# A nanobody at the helices and loops of a Salinivibrio cation transporter

A loop tryptophan, its broad ring covered by nonpolar side chains of the binder, was the landmark of this site on a cation transporter from Salinivibrio. The sequence used may represent a single domain of that protein. Structures and binding effects alike were computed from modelled interfaces, not measured.

Target sequence: MNLQLSELINCDNIDKIQIRGIDGMLYQAIAFLRHGDTVEQKLIYHGDKPYLSRSLLAVKDDFEWVNAAQYVLVTDTAYDEMIGLGTEKPLSTLEQPLHWK

Starting nanobody: EVQLVESGGGLVQPGGSLRLSCAASGFTFSSYVMSWVRQAPGKGLEWIGVIGDGGRTGYNPSLKSLVTISRDNSKNTLYLQMNSLRAEDTATYYCAREVPALHRSYYDPDAIWGQGTTVTVSS

In silico complex, binder last:
Amino acid sequence: MNLQLSELINCDNIDKIQIRGIDGMLYQAIAFLRHGDTVEQKLIYHGDKPYLSRSLLAVKDDFEWVNAAQYVLVTDTAYDEMIGLGTEKPLSTLEQPLHWK
Amino acid sequence: EVQLVESGGGLVQPGGSLRLSCAASGFTFSSYVMSWVRQAPGKGLEWIGVIGDGGRTGYNPSLKSLVTISRDNSKNTLYLQMNSLRAEDTATYYCAREVPALHRSYYDPDAIWGQGTTVTVSS
Repeated sequence: MNLQLSELINCDNIDKIQIRGIDGMLYQAIAFLRHGDTVEQKLIYHGDKPYLSRSLLAVKDDFEWVNAAQYVLVTDTAYDEMIGLGTEKPLSTLEQPLHWK
Repeated sequence: EVQLVESGGGLVQPGGSLRLSCAASGFTFSSYVMSWVRQAPGKGLEWIGVIGDGGRTGYNPSLKSLVTISRDNSKNTLYLQMNSLRAEDTATYYCAREVPALHRSYYDPDAIWGQGTTVTVSS
């Protein structure tokens, strides 16, 4: 299931926004929505396409109004490293806090 | 036809207040997230804030102390209240349906923007 960027205003359960770097030049965004003891992950869309940005500064500008307490970055290199190590290392240990507050 | 028409701009003295309005037509206003954006002369677009269809708001932190966004769904109207205005708040103020990408809004044929209303803060 996917989530429009605009719909983030209606979310009161955002644990974090994960910014995912692709090819080192493009950025996607994933909302982590808490439902009690579980967290649902939703890829953020703008219109009919996934949200994509060409710079981390543009992502920061586009999310400036979003009420999320935590923003983190995960890159292709971090994802590839996790796959190479198997599933024993949780993705959260490969996240880099962005400190955008 | 989908239309957004801003009004309420004008000349105001520093420290003054203004309320801008955005009249919406051609769509179900109550179902949409709405936003305010501004552009100072010679500068790029700057977020002011967003209001959800349920009335929740999110603001540019640098402007949060100056502005309040509200809506009246019975009048299909979006509002921007601005207080303690400064010369640097001189700009054209636009309302938008949804949350346009500021870096691409001029080239998006599906972008829904108003024509803007100009606020000048000057003694």

Residues were numbered sequentially along each chain, without an antibody scheme. The target's tryptophan, W65, lay against binder W47 in the framework, V50 in CDR2 and V99 in CDR3. Nearby, a target helix presented S6, I9 and N10 to the binding loops. Every mutation was in the binder, and each candidate was compared with the baseline, the best design up to that point.

## CDR2 beside the target's I9 and N10

The first candidate combined G52P and T57L. Binder G52 had grazed target I9 and N10, and T57 had made a backbone hydrogen bond to target N67. The complex was predicted to be far less tight than the baseline. No reliable pose emerged to explain this, although proline may have forbidden a backbone shape that glycine allowed.

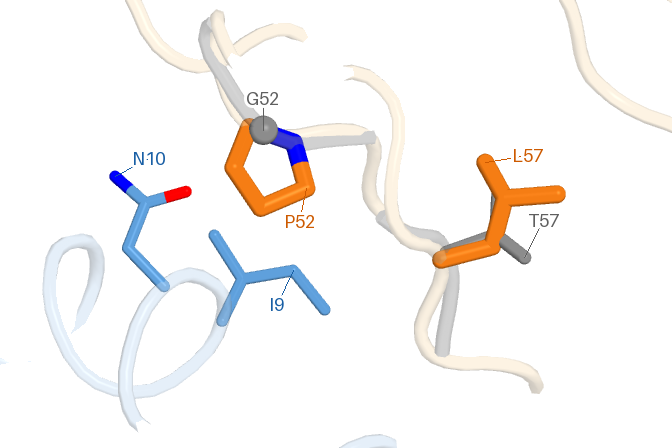
G52P and T57L are laid onto the baseline pose near target I9 and N10, with old side chains gray, new ones orange and target residues blue. Here and below, any dashes link polar atoms that lie close in one sampled model; some don't hold up in repeat predictions, and the text doesn't count them.

## CDR3 and the loop around the target's L52

R104S and S105V changed adjacent CDR3 residues that had no lasting contact with the target. Together they strongly favored predicted binding, and this candidate became the baseline.

S104 hydrogen-bonded to target H46 and rested against Y51. V105 paired its backbone with that of target L52 and packed against L52 and R54. Binder residues 101 to 103 also gained contacts, with target H46, D62 and S53. Serine plausibly fitted where a long arginine could not, while valine's preference for an extended backbone may have helped the pairing. Neither mutation was tested alone.

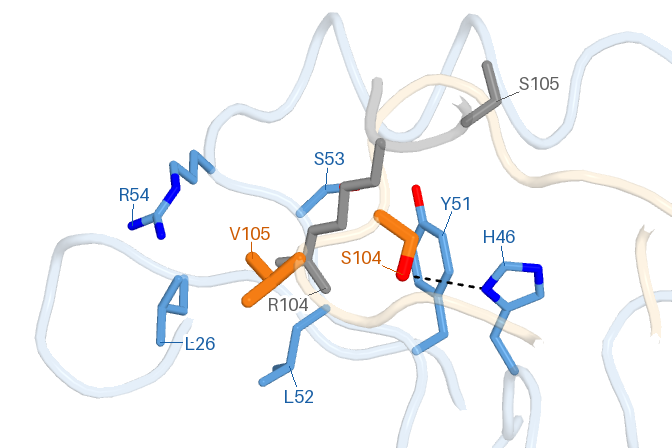
R104S and S105V appear near target H46, Y51, L52 and R54, with the old binder laid onto the new pose.

## The binding loops against the target's helices

G52N in CDR2 came with V99F in CDR3. G52 had lain lightly against target I9 and N10, while V99 had packed against target L5, S6 and W65 and bonded through its backbone to H46. Predicted binding went down, and the baseline stood.

N52 touched target I9 and hydrogen-bonded to N10, and F99 kept valine's packing partners. However, hydrogen bonds from binder residues 99 and 104 to target H46 disappeared, as did those from D53 to target N10 and T57 to target N67. The larger side chains may have displaced their neighbors.

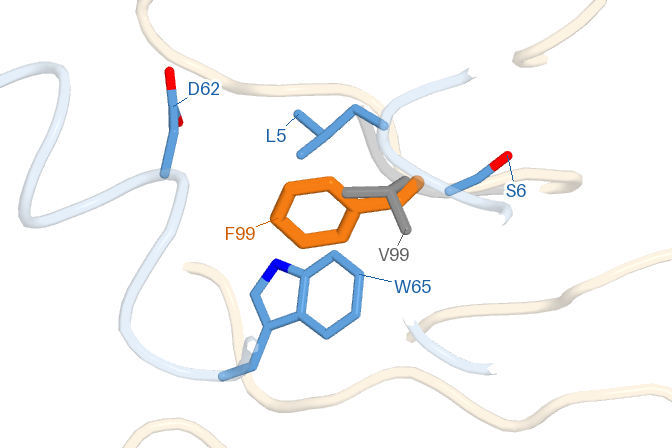
V99F is shown among target L5, S6, D62 and W65.

The next candidate carried V33S and H103N. V33, in CDR1, had covered target S6 and I9. H103 had packed against target A58, D61 and D62, hydrogen-bonding to D61 and, through its backbone, to S53 and D62. Adding the pair was expected to weaken binding, and it was not kept.

S33 hydrogen-bonded to the backbone of target S6 but gave up the packing on I9. N103 retained the backbone bonds and turned its side-chain bond to target D62, leaving D61. The new polar contacts probably did not repay the lost packing.

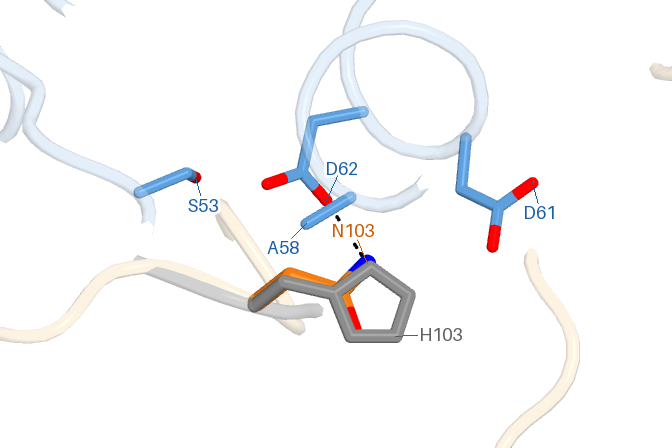
H103N is shown beside target S53, A58, D61 and D62.

V33Y was paired with Y59F, changing the valine on target S6 and I9 and a CDR2 tyrosine that had only brushed target E64 and W65. Assessed against the target, this candidate was predicted to bind far less strongly than the baseline. It could not be placed with confidence, so crowding of the helix by the ring at position 33 remained a conjecture.

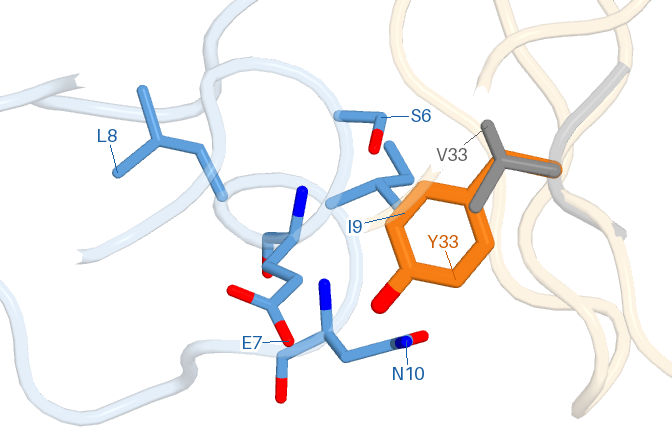
V33Y is overlaid on the baseline pose beside target S6, I9 and N10.

T57F and L102R altered residues that had bonded through their backbones, T57 to target N67 and L102 to target D62. With both introduced, predicted affinity fell steeply, and the model settled on no dependable arrangement. Arginine might have seemed a natural partner for an aspartate, but a backbone contact gave no assurance that the side chain pointed toward the acid.

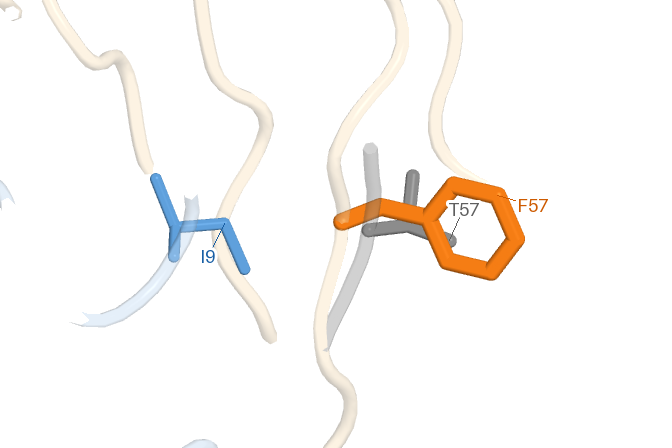
T57F is laid onto the baseline pose near target I9.

## CDR3 between the target's L5 and H46

V99Q and L102N put amides in place of hydrocarbon side chains. V99 had lain against target L5, S6 and W65, and L102 had offered its backbone to target D62. The computed complex was much less tight than the baseline and had no trustworthy geometry. One possible cost was burying a polar glutamine against leucine and tryptophan without replacing its bonds to water.

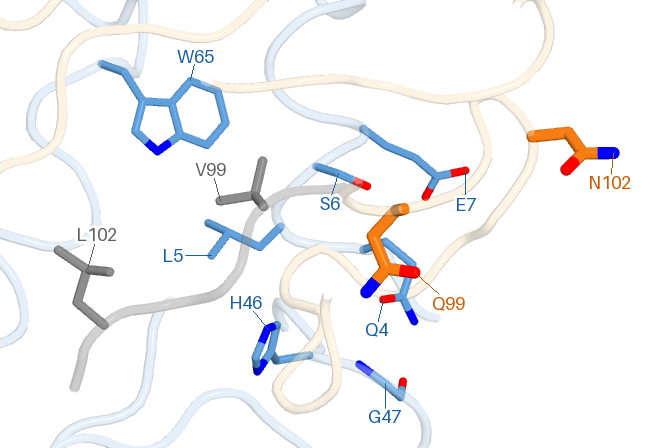
V99Q and L102N are overlaid on the baseline pose near target L5, S6, H46 and W65.

V99Y and A101Y placed tyrosines at that same valine and at an alanine that had touched target H46 and Y51. In the model, these mutations strongly disfavored binding.

Y99 still reached target L5 and W65 but lost S6 and the backbone bond to H46, while Y101 found no stable partner. Binder L102 now packed against target L5, H46 and D62, giving up its backbone bond to D62. The loop appeared to have rearranged around rings too large for the space.

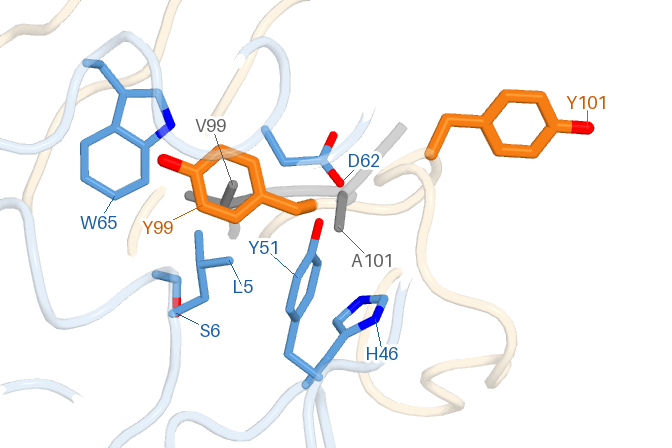
V99Y and A101Y are shown with target L5, S6, H46, Y51, D62 and W65.

E98D shortened the glutamate that had hydrogen-bonded to target S6, and A101H enlarged the alanine against target H46 and Y51. Predicted binding went down sharply.

Both new residues kept those partners, so their own contacts did not explain the result. Elsewhere, hydrogen bonds were lost from binder T57, H103 and S104 to target N67, D62 and H46, respectively. Preserving the local contacts may have pulled the rest of the interface out of register.

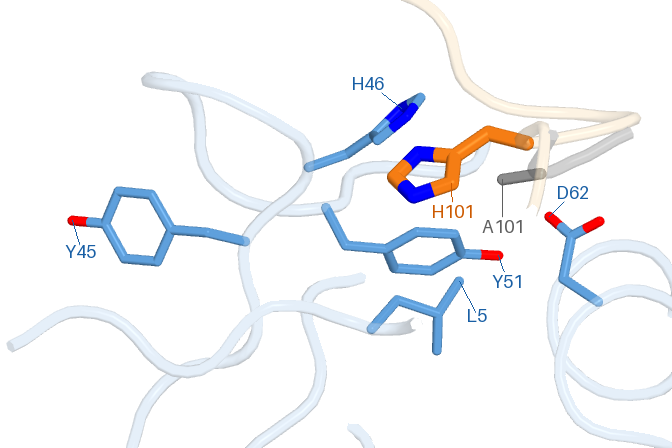
A101H is shown near target L5, H46, Y51 and D62.

## CDR2 near the target's D12

R56H and G58Y both lay in CDR2. R56 had formed a salt bridge with target D12 and a hydrogen bond to the backbone of N10, while G58 had skimmed target I9, W65 and N67. This candidate was computed to bind much less strongly than the baseline. No convincing pose was found. Histidine, shorter and mostly uncharged, would have been a poor substitute in the salt bridge, and tyrosine may have lacked room.

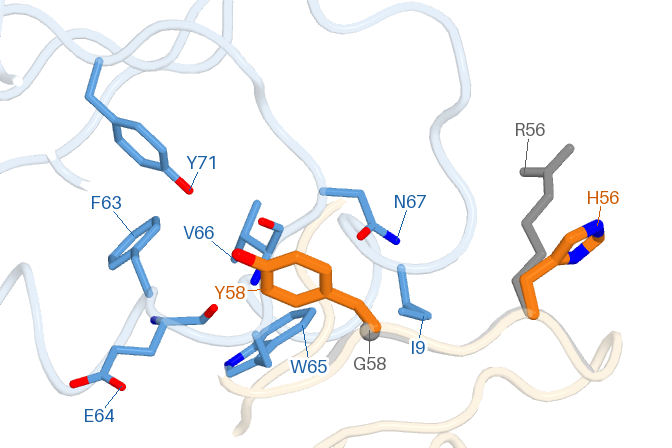
R56H and G58Y are laid onto the baseline pose near target I9, E64, W65 and N67.

I51L and R56G changed a residue at the fringe of target I9 and removed the arginine that had paired with target D12. With these in place, predicted affinity fell, and the baseline was again retained.

The nanobody adopted a different pose, in which the backbone of G56 bonded to target D23 and L51 had no regular partner. The shift suggested that arginine had helped to set the original orientation, though its part was not isolated.

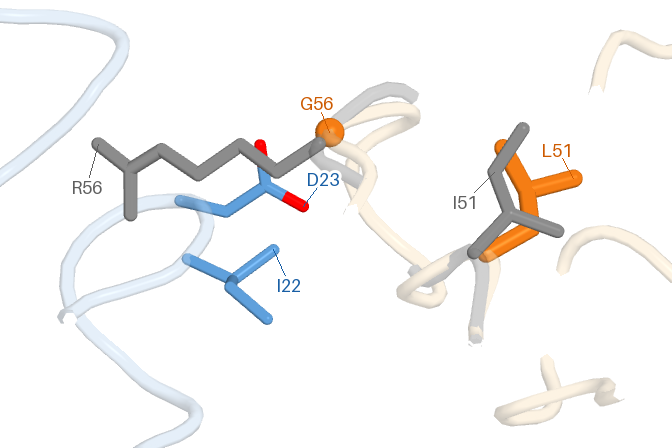
I51L and R56G appear with target I22 and D23, with the old binder laid onto the new pose.

## CDR3 along the target's H46 to R54, and the CDR2 glycines

A101P and Y106N came next. A101 had rested on target H46 and Y51, while Y106 had packed against target K49 and L52 and made a backbone hydrogen bond to H46. Adding the pair was predicted to tighten binding, and both mutations entered the baseline.

P101 kept alanine's partners and also reached target L5. N106 stayed against target K49 and hydrogen-bonded to the backbone of P50, releasing H46 and L52. Binder W47 gained a hydrogen bond to target D62, and S104 gained one to the backbone of target L52, although binder D108 left target G47. Proline may have filled a small hollow while stiffening the loop, but the credit belonged to the pair.

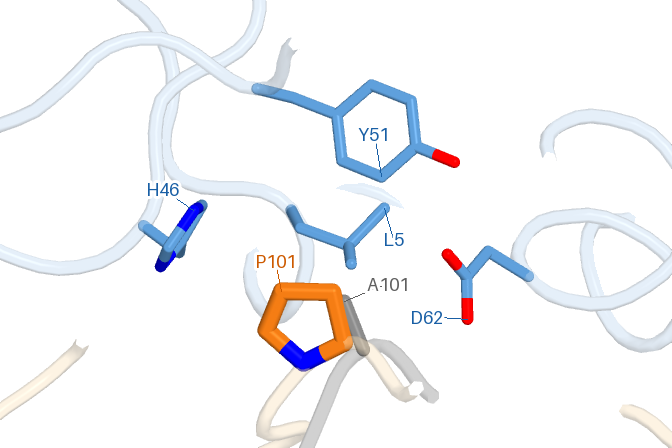
A101P is shown among target L5, H46, Y51 and D62.

E98N was combined with N106Y. E98 had touched and hydrogen-bonded to target S6, and N106 had met target K49 and the backbone of P50. The resulting complex was modelled as far less tight than the new baseline.

Y106 recovered its earlier contacts, but N98 scarcely reached target S6. Binder W47 and N60 also lost their hydrogen bonds to target D62 and E64. Both candidates that shortened residue 98 fared badly, hinting that glutamate's reach mattered, although each carried a second mutation.

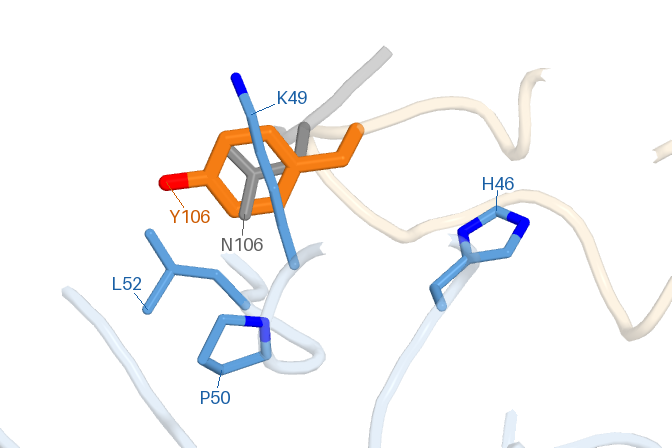
N106Y is shown beside target H46, K49, P50 and L52.

G52Q and H103S replaced the glycine bordering target I9 and N10 and the histidine lying across target A58, D61 and D62. Together they heavily disfavored predicted binding. With no credible pose, the contacts offered no explanation. Glutamine may have crowded the helix, or serine may have been too small to cover histidine's patch.

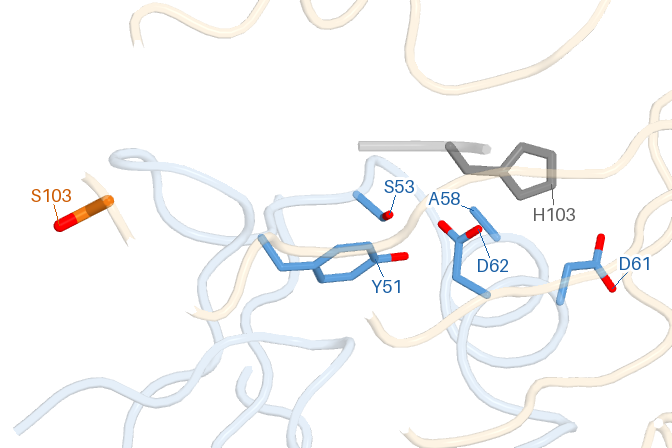
H103S is overlaid on the baseline pose near target S53, A58, D61 and D62.

V99I added a carbon to the valine against target L5, S6 and W65. Its companion, S104A, removed the hydroxyl from a serine that had touched target H46 and Y51 and hydrogen-bonded to H46 and the L52 backbone. Computed binding went down by a wide margin.

A104 retained only the packing on target Y51, and both I99 and binder P101 lost touch with target L5. A new hydrogen bond from N106 to target H46 evidently did not compensate. The hydroxyl had probably helped to pin the loop, though isoleucine may also have disturbed the fit.

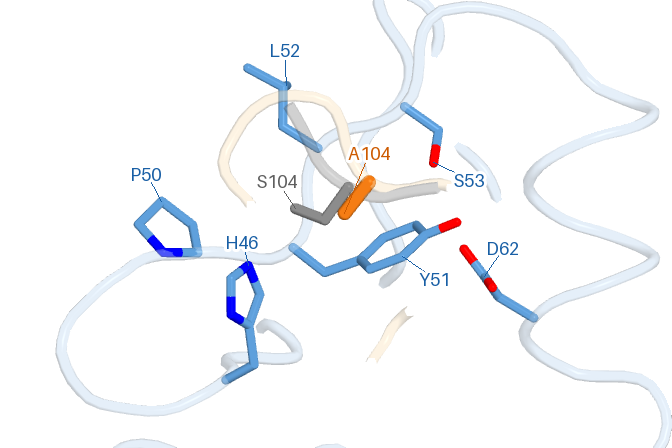
S104A is shown with target H46, Y51 and L52.

G58N and V105Y changed a glycine in glancing contact with target I9 and W65 and the valine that had lain along target L52 and R54. Adding them was expected to make binding far weaker, and they were set aside.

N58 packed against target W65 and bonded to its backbone. Y105 kept the backbone pairing and spread onto target L26 and S53. Yet binder W47 lost its bond to target D62, V99 left target L5, and H103 lost its backbone bond to target S53. The added contacts seemed to have come at the expense of the central fit.

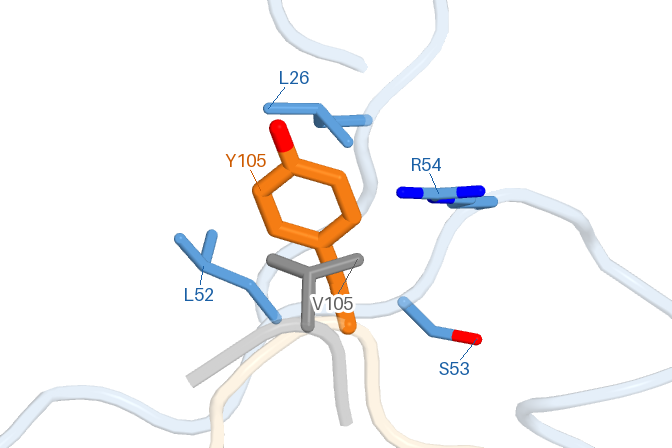
V105Y is shown against target L26, L52, S53 and R54.

## The interface as a whole

The best design carried A101P, R104S, S105V and Y106N. It was predicted to bind far better than the starting nanobody, and its interface was modelled with moderate confidence.

Final nanobody: EVQLVESGGGLVQPGGSLRLSCAASGFTFSSYVMSWVRQAPGKGLEWIGVIGDGGRTGYNPSLKSLVTISRDNSKNTLYLQMNSLRAEDTATYYCAREVPPLHSVNYDPDAIWGQGTTVTVSS

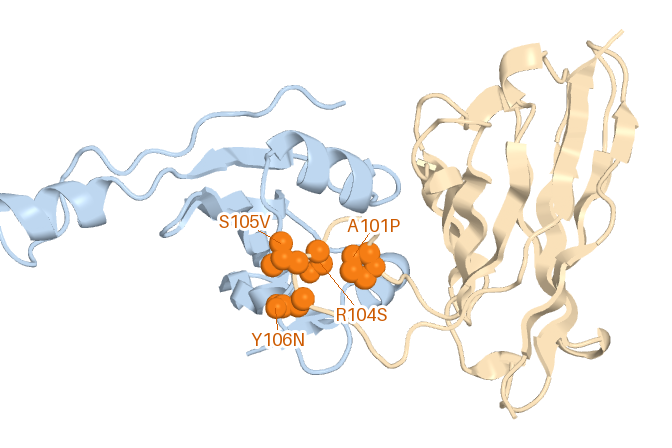
The whole final complex is shown with the target pale blue, the binder pale orange and the side chains that differ from the start as orange spheres.

The predictions favored a CDR3 that fitted closely and used its backbone for hydrogen bonding. Compact nonpolar residues suited position 99 (valine against target L5, S6 and W65), position 101 (proline against target L5, H46 and Y51) and position 105 (valine along target L52). Small polar residues suited 104 and 106, where serine and asparagine bonded to the target's backbone. The favored design also kept glutamate at 98 for target S6 and histidine at 103 over target A58, D61 and D62.

Outside CDR3, binder V33, W47 and V50 provided nonpolar cover for target I9 and W65. Binder D53 and R56 supplied hydrogen bonds to target N10, while N60 and P61 met target E64.

Because mutations came in pairs, the cautions for single positions remained inferences. The predictions ran against replacing the glycines at 52 and 58, putting aromatic rings at 33, 99, 101 or 105, enlarging T57, shortening R56, E98 or H103, and removing the hydroxyl of S104. They favored side chains that added contact while leaving the surrounding network of hydrogen bonds largely intact.